# Fitting a helical minibinder to a Clostridium SOS repressor

The chemical problem at this site was a mixed surface. A long stretch of leucines, isoleucines and valines offered nonpolar contact, while the glutamates and lysines around it needed either water or a charged partner. The target was the SOS response transcriptional repressor (RecA-mediated autopeptidase) of Clostridium perfringens, and the binder was an 86-residue chain with three helices.

Target sequence: MNIGKNIRRIRKSKGLTIRDLSKKSEVSQGYISDLENERETRPSLDVLGKLANALEVPITNFLEVEIYDELPLANNYRDALIGLTNYINYVTRKNNCELNDIDSEEIVELIESIVLTKIKFYKKKKG

Starting binder: SSSILELLLEKFDERFEKIAEELKKEGLSDEEVDKALAIMVAMIADVILLYIASHSGKPNPAKVEFARKSISRNMRRLQKILRDSQ

Predicted complex (target, then binder):
């Protein structure tokens, strides 16, 4: 559970700085920063309530599980594929969709095109 | 029946092997190639998130912005590998 990441995501979606949120919630800037950067991980319900009220969201939005919003960086191709498999399993279940609803070949072709273009650019500079 | 991993291997291995060959021609080590391919797989996950956030019937602008930032970060990681191999 990443309460601090949820606070930061919601704050940024509302266009507020940490200073803005501090003023509206009466929670110190330092404490908000500590929460968002996970230096503080056990905020009281009172603090969460003040932040939720200032952000105009229910407190339960801070408790949402953010599973695999970012695929952990693997050190090699094989481990990255295993991670992608786990990610796809999670995302398709959570969103009630199927893998075949996603045009995976078009995605790979796009990424391949971007990478090959970057290679040609660096090759041209080397002469 | 095939697992998701087997499906990914069928769809991706031939294409990524060709990319690996091109990276090796540019002077990347086997370790650098593996890392580059791993970053590309991470970008596939980013694009999948972007697709789902856009097509779920309930748009999620926060997830769209997160996916766009993750793509940008992974592109910078890839560019660093290509730059440093020279």
């Amino acid at each position: 559970m990443n309460i601090g990441k949820n606070i930061r995501r919601i704050r940024k979606s509302k266009g507020l700085t940490i200073r803005d949120l501090s003023k509206k919630s009466e929670v110190s800037q330092g404490y908000i920063s500590d929460l968002e950067n996970e230096r503080e991980t056990r905020p009281s319900l009172d603090v969460l309530g003040k932040l939720a009220n200032a952000l105009e969201v229910p407190i339960t939005n801070f408790l949402e599980v953010e599973i695999y919003d970012e695929l952990p960086l693997a050190n090699n191709y094989r481990d990255a594929l295993i991670g992608l498999t786990n990610y796809i399993n999670y995302v398709t279940r959570k969103n009630n969709c199927e893998l075949n609803d996603i045009d995976s070949e078009e995605i790979v072709e796009l990424i391949e095109s971007i990478v090959l273009t970057k290679i040609k650019f660096y090759k041209k500079k080397k002469g | 029946s095939s697992s998701i991993l087997e499906l990914l291997l069928e769809k991706f291995d031939e294409r990524f092997e060709k990319i690996a060959e091109e990276l090796k021609k540019e002077g990347l080590s086997d370790e650098e190639v593996d890392k580059a391919l791993a970053i590309m797989v991470a970008m596939i996950a980013d694009v999948i998130l972007l697709y789902i956030a856009s097509h779920s019937g309930k748009p999620n602008p926060a997830k769209v912005e997160f996916a766009r930032k993750s793509i940008s970060r992974n592109m910078r990681r890839l560019q660093k590998i290509l730059r440093d191999s020279q």

All structures and effects described here were computed by a predictive model, and none was measured. Each candidate carried two binder mutations and was compared with the baseline, the best design up to that point.

## Helix 2 and the target's loops

According to the prediction, I48V with I52V made the binder no better or worse at holding the target. Each mutation removed a methylene group from helix 2, and both positions lost touch with target I102. V48 kept target I88 and picked up L99, while V52 stayed against target V91, N95 and C97. The remaining nonpolar contact apparently sufficed, and the baseline stood.

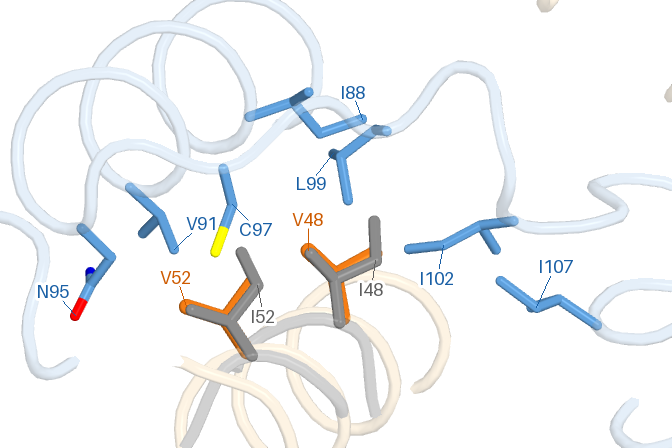
I48V and I52V near target I88, V91 and I102, with old side chains gray, new ones orange and target residues blue. Dashes in these pictures mark polar contacts in a single prediction; the text follows the consensus of the predictions, so the two can differ.

The predicted effect of K35R with M75Y was neutral. K35 had only grazed target N75, and arginine found no lasting partner. On helix 3, tyrosine lay against target I114 just as methionine had. Neither mutation was kept.

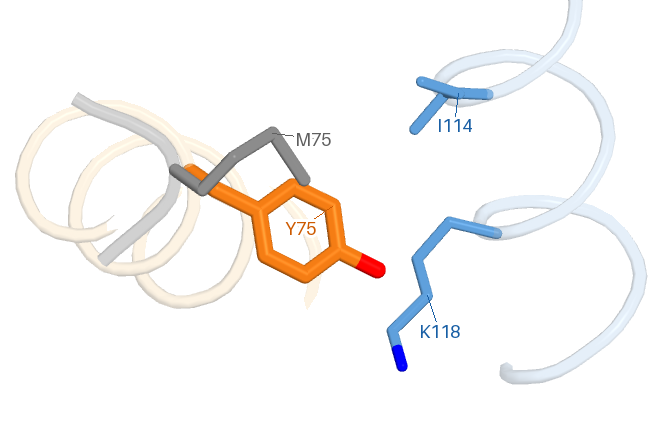
M75Y beside target I114 and K118.

A38I with Y51R pushed predicted binding upward. A38 had reached only target N76, whereas the larger, branched isoleucine spread across P72, A74, N76, Y77 and A80, plausibly filling space beside that loop. Farther along helix 2, Y51 had touched target D101 and I102 and hydrogen-bonded to the D101 backbone. Arginine exchanged these contacts for a salt bridge with target E106. Either mutation could have supplied the gain, and both entered the baseline.

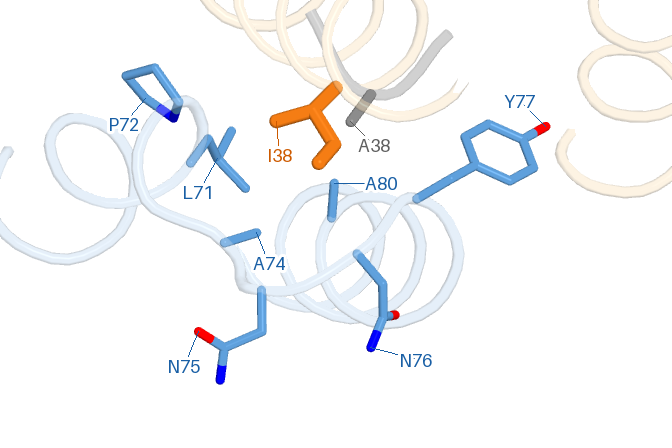
A38I among target P72, A74, N76, Y77 and A80.

The next candidate introduced I38D and A45W, and the computed outcome was a steep decline. The model could not place this binder reliably, so its new contacts were unknown. Aspartate may have put a charge into the largely nonpolar spot that I38 filled, or tryptophan may have been too bulky where A45 met target Y68 and Y87. Both were discarded.

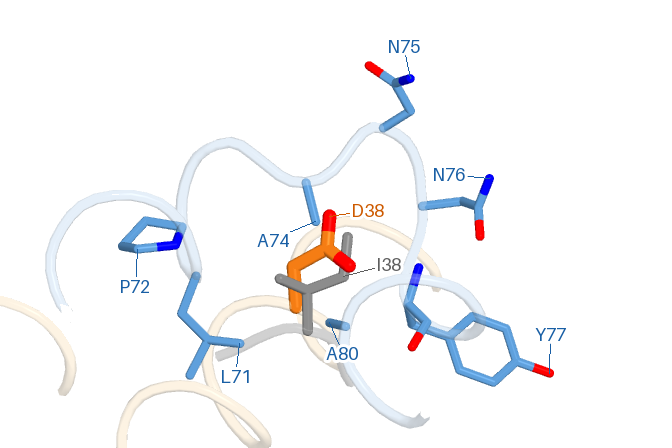
I38D at the site formed by target P72, A74, N76, Y77 and A80.

## Helix 1 and the edges of the interface

For F12E with I48V, the predicted effect was unfavorable. On helix 1, F12 had covered target L84, S104 and V108. Glutamate instead touched target L81 and paired with R78, while V48 traded target Y87, I88 and I102 for L99. Because I48V had been tolerated in another pairing, the lost aromatic ring was the likelier cause, despite the new salt bridge. The baseline stayed.

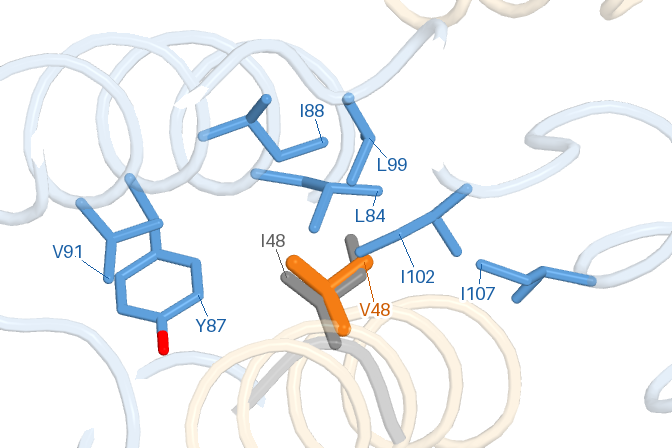
I48V near target Y87, I88, L99 and I102.

In the model, R15A with A62S left the binder's hold on the target about the same. Alanine gave up the salt bridges from R15 to target E109 and E112, retaining contact with V108. Position 62 on helix 3 had no consistent partner in either form. Ion pairs near solvent often contribute little because water competes for both charges, which may have applied here. Neither mutation was adopted.

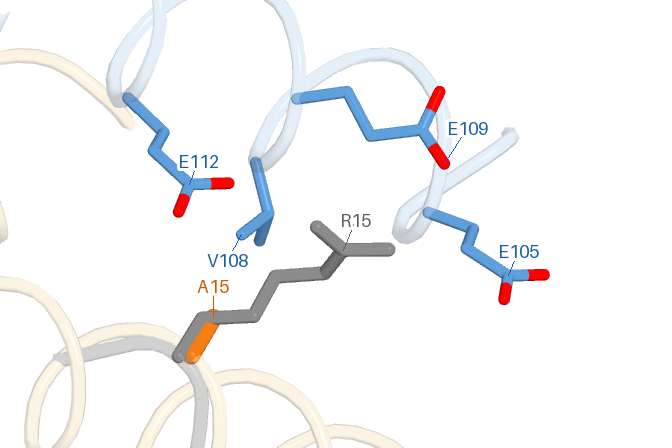
R15A facing target V108, E109 and E112.

Judged against the baseline, A67Q with Q86R brought a large reduction in predicted binding. A67 on helix 3 had just brushed target Y68, and the terminal Q86 had rested against target Y122 and K126. Glutamine may have crowded its site, or arginine may have been repelled by nearby target lysines. With no trustworthy model of the complex, the cause remained open, and the pair was dropped.

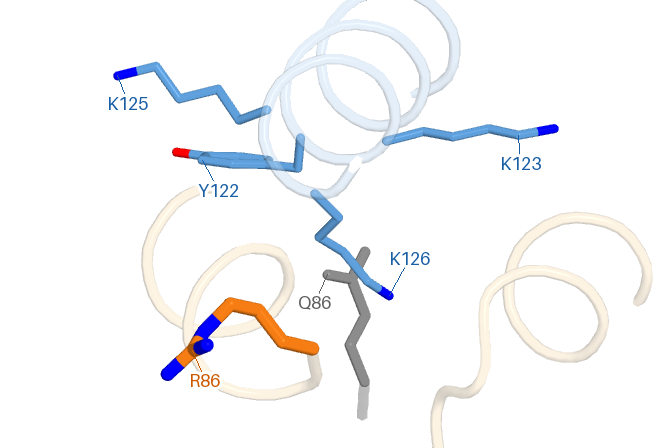
Q86R near target Y122, K123, K125 and K126.

## The middle of helix 2 and its neighbors

V41T with Q79E moved predicted binding essentially nowhere. Threonine, shaped like valine but more polar, kept target A80 and L84 and lost Y77 and L81. On helix 3, E79 still touched target Y122 but replaced the hydrogen bond to it with a salt bridge to K118. The effects were either small or offsetting, and the baseline was retained.

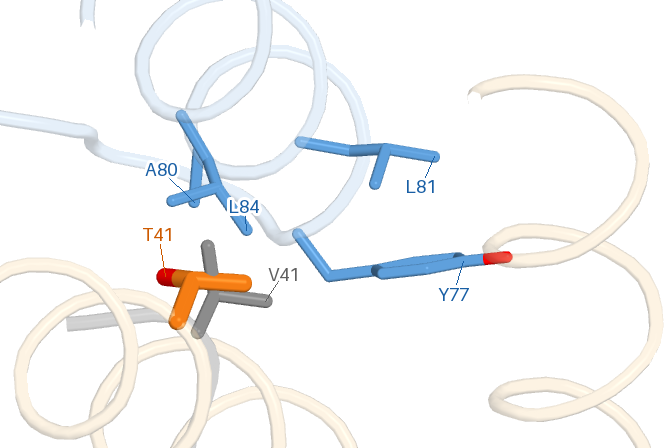
V41T beside target Y77, A80, L81 and L84.

Another candidate carried I44A and L78F, and the expected outcome was an improvement. I44 had pressed against target L84, I107 and I111, which alanine only skimmed. On helix 3, L78 had touched target V115, and phenylalanine extended that contact to K118 and I119. The broader ring may have outweighed the loss, or the smaller residue may have let the helices settle differently, since binder L5, L8 and L9 also gained contacts. Both mutations were carried forward.

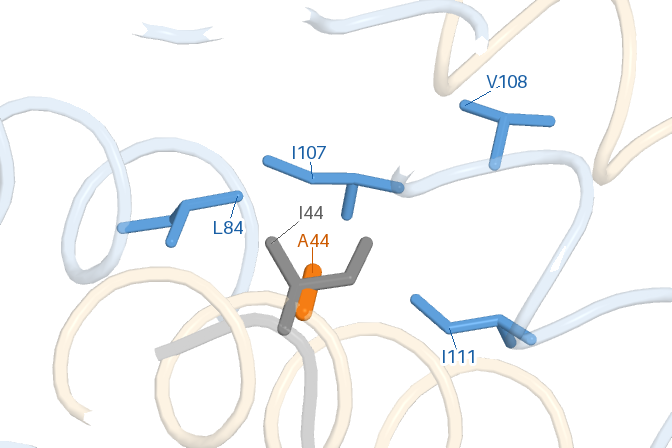
I44A opposite target L84, I107, V108 and I111.

V47Y with I52Q came out as strongly unfavorable in the prediction. Tyrosine added target I111 to valine's contacts with I107 and L110, while Q52 kept target V91 but lost N95 and C97. Extra contact did not guarantee a better fit: the ring may have been too large, or the polar amide poorly suited to an isoleucine's place. Neither was kept.

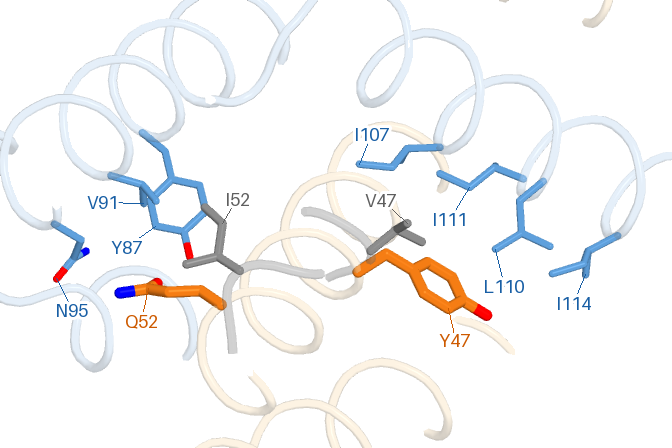
V47Y and I52Q with target V91, N95, I107, L110 and I111.

## The start of helix 1

L8F with I52L was predicted to leave the binder holding the target about as well as before. L8 had touched only target S104, while phenylalanine also reached I88, L99 and I107. L52, like the glutamine before it, retained only target V91. A gain at one position might have masked a loss at the other, and the baseline did not change.

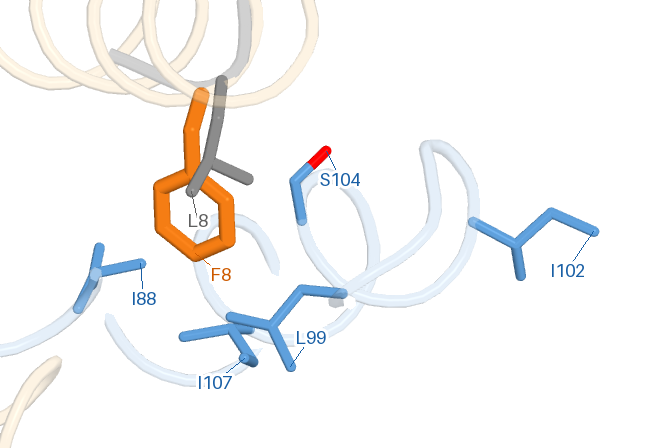
L8F among target I88, L99, I102, S104 and I107.

The computed effect of L8F with L9V was an improvement. F8 now lay against target I88, L99, I102 and S104, a mostly nonpolar patch suited to a broad ring. The shorter V9 kept target T85 and shifted from L84 to L81. Since L8F had given no net gain alongside I52L, the benefit may have depended on V9, on keeping I52, or on both. This pair joined the baseline.

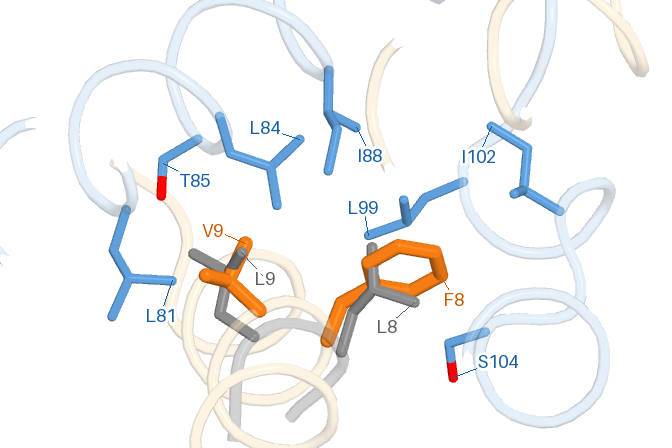
L8F and L9V against target L81, T85, I88, L99 and I102.

## Around target Y77 and across the interface

L37Q with I52L pushed predicted binding downward. Q37 touched target Y77 as leucine had, though with a polar side chain. L52 kept target V91 and C97 but lost N95 and I102. Together with the two preceding candidates, this suggested that isoleucine's shape fitted position 52 better than leucine's. The pair was set aside.

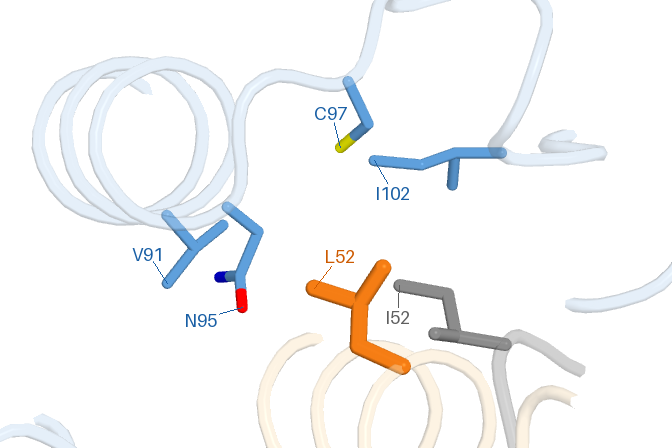
I52L near target V91, N95, C97 and I102.

With D34Y and F78M, the modelled outcome was a decline. At the start of helix 2, Y34 preserved aspartate's contact with target N76 and its hydrogen bond to the Y77 backbone, and added contact with Y77. M78 reached only target V115, giving up K118 and I119. That retreat fitted the idea that the ring at 78 was useful, though tyrosine could have shared responsibility. The baseline remained.

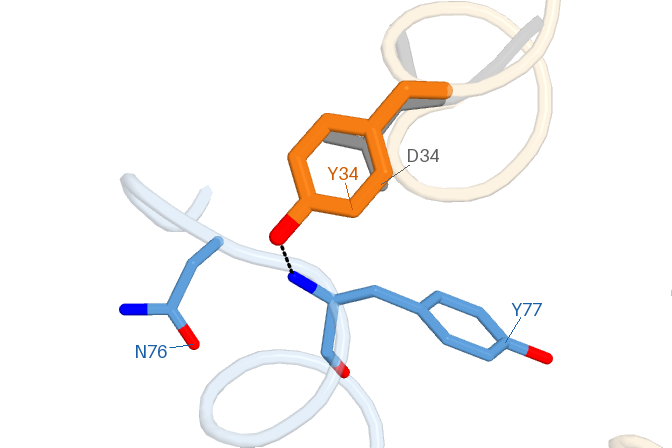
D34Y beside target N76 and Y77, with the old binder laid onto the new pose.

For D34E with L37Q, no effect on binding was predicted. Glutamate preserved the charge, the contact with target N76 and the hydrogen bond to the Y77 backbone, and it also lay against Y77, as did Q37. Glutamine was therefore tolerable in this pairing, which strengthened the suspicion that I52L had caused the earlier decline. Neither mutation was adopted.

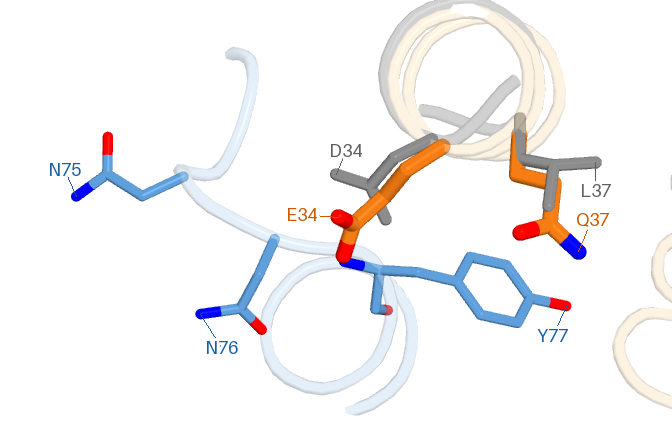
D34E and L37Q around target N75, N76 and Y77.

According to the model, L37V with V41I made the binder worse at holding the target. V37 still met target Y77, and I41 added target L81 to valine's contacts with Y77, A80 and L84. These local contacts did not explain the loss, although binder V9, K11 and R15 each lost a contact, hinting at a shift of helix 1. Both were discarded.

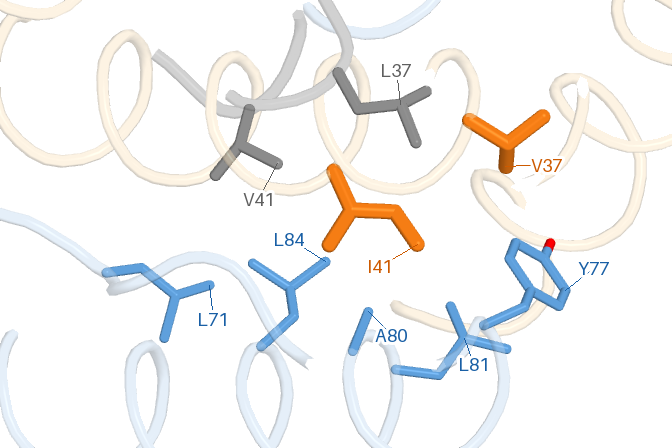
L37V and V41I near target Y77, A80, L81 and L84.

The expected effect of D34W with I52V was a reduction in binding. Tryptophan touched target N75 and N76 but lost the hydrogen bond to the Y77 backbone. V52 lost target V91, and binder K11 lost its salt bridge with target E105. I52V had been tolerated once, so the bulky ring was a reasonable suspect, although the baseline had changed since then. The pair was dropped.

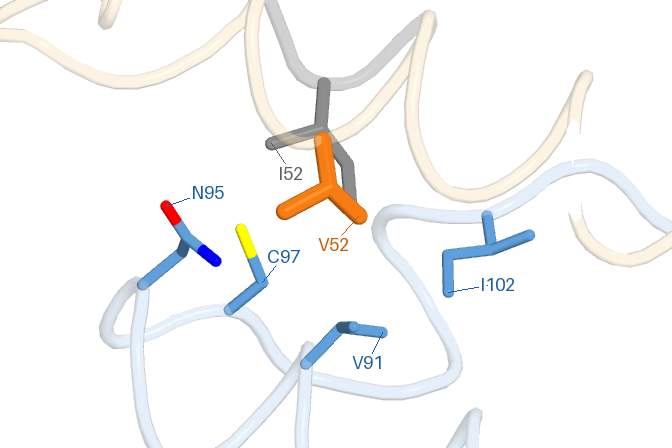
I52V beside target V91, N95, C97 and I102.

L5A with L37Q lowered predicted binding. A5 kept target T85 and I88 but no longer reached L99, and binder F8 shifted away from target L99 and I102 toward L84, I107 and V108. Q37 again touched target Y77. L5 may have helped to seat the neighboring ring, though a cost from L37Q could not be excluded. Neither mutation was kept.

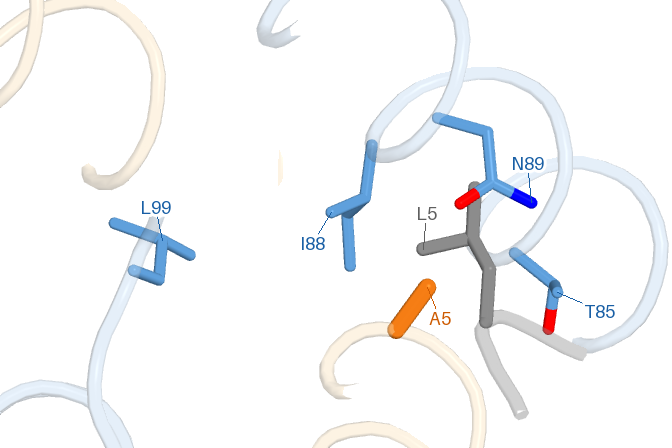
L5A near target T85, I88, N89 and L99.

## The whole interface

The best design carried L8F, L9V, A38I, I44A, Y51R and L78F. It was predicted to bind far better than the starting binder, with a confidently modelled interface.

Final binder: SSSILELFVEKFDERFEKIAEELKKEGLSDEEVDKALIIMVAMAADVILLRIASHSGKPNPAKVEFARKSISRNMRRFQKILRDSQ

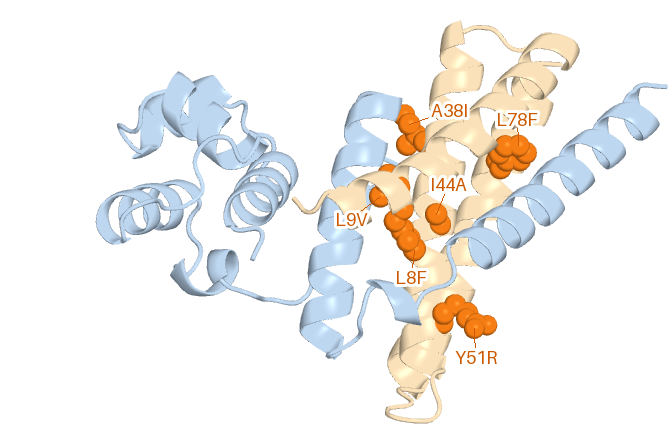
The final complex, with the target pale blue, the binder pale orange and side chains that differ from the start as orange spheres.

The predictions favored nonpolar side chains sized to each site, though paired mutations left individual contributions uncertain. On helix 1, these were binder L5 and F8 over target I88 and L99, V9 beside target L81 and T85, and F12 against target L84 and V108. Helix 2 was favored with I38 at the target's P72 to A80 segment, compact residues at 41, 44, 45 and 47, and I52 against target V91 and C97. Helix 3 contributed F78 across target V115, K118 and I119.

Polar contacts in the favored design included binder R51 with target E106 and an acidic residue at 34 bonded to the target Y77 backbone. The salt bridges of binder R15 appeared dispensable.

The changes to avoid, each seen only within a disfavored pair, were acids at binder positions 12 and 38, large rings at 34, 45 and 47, glutamine at 52 or 67, arginine at 86, the L37V and V41I combination, and loss of bulk at 5 or 78.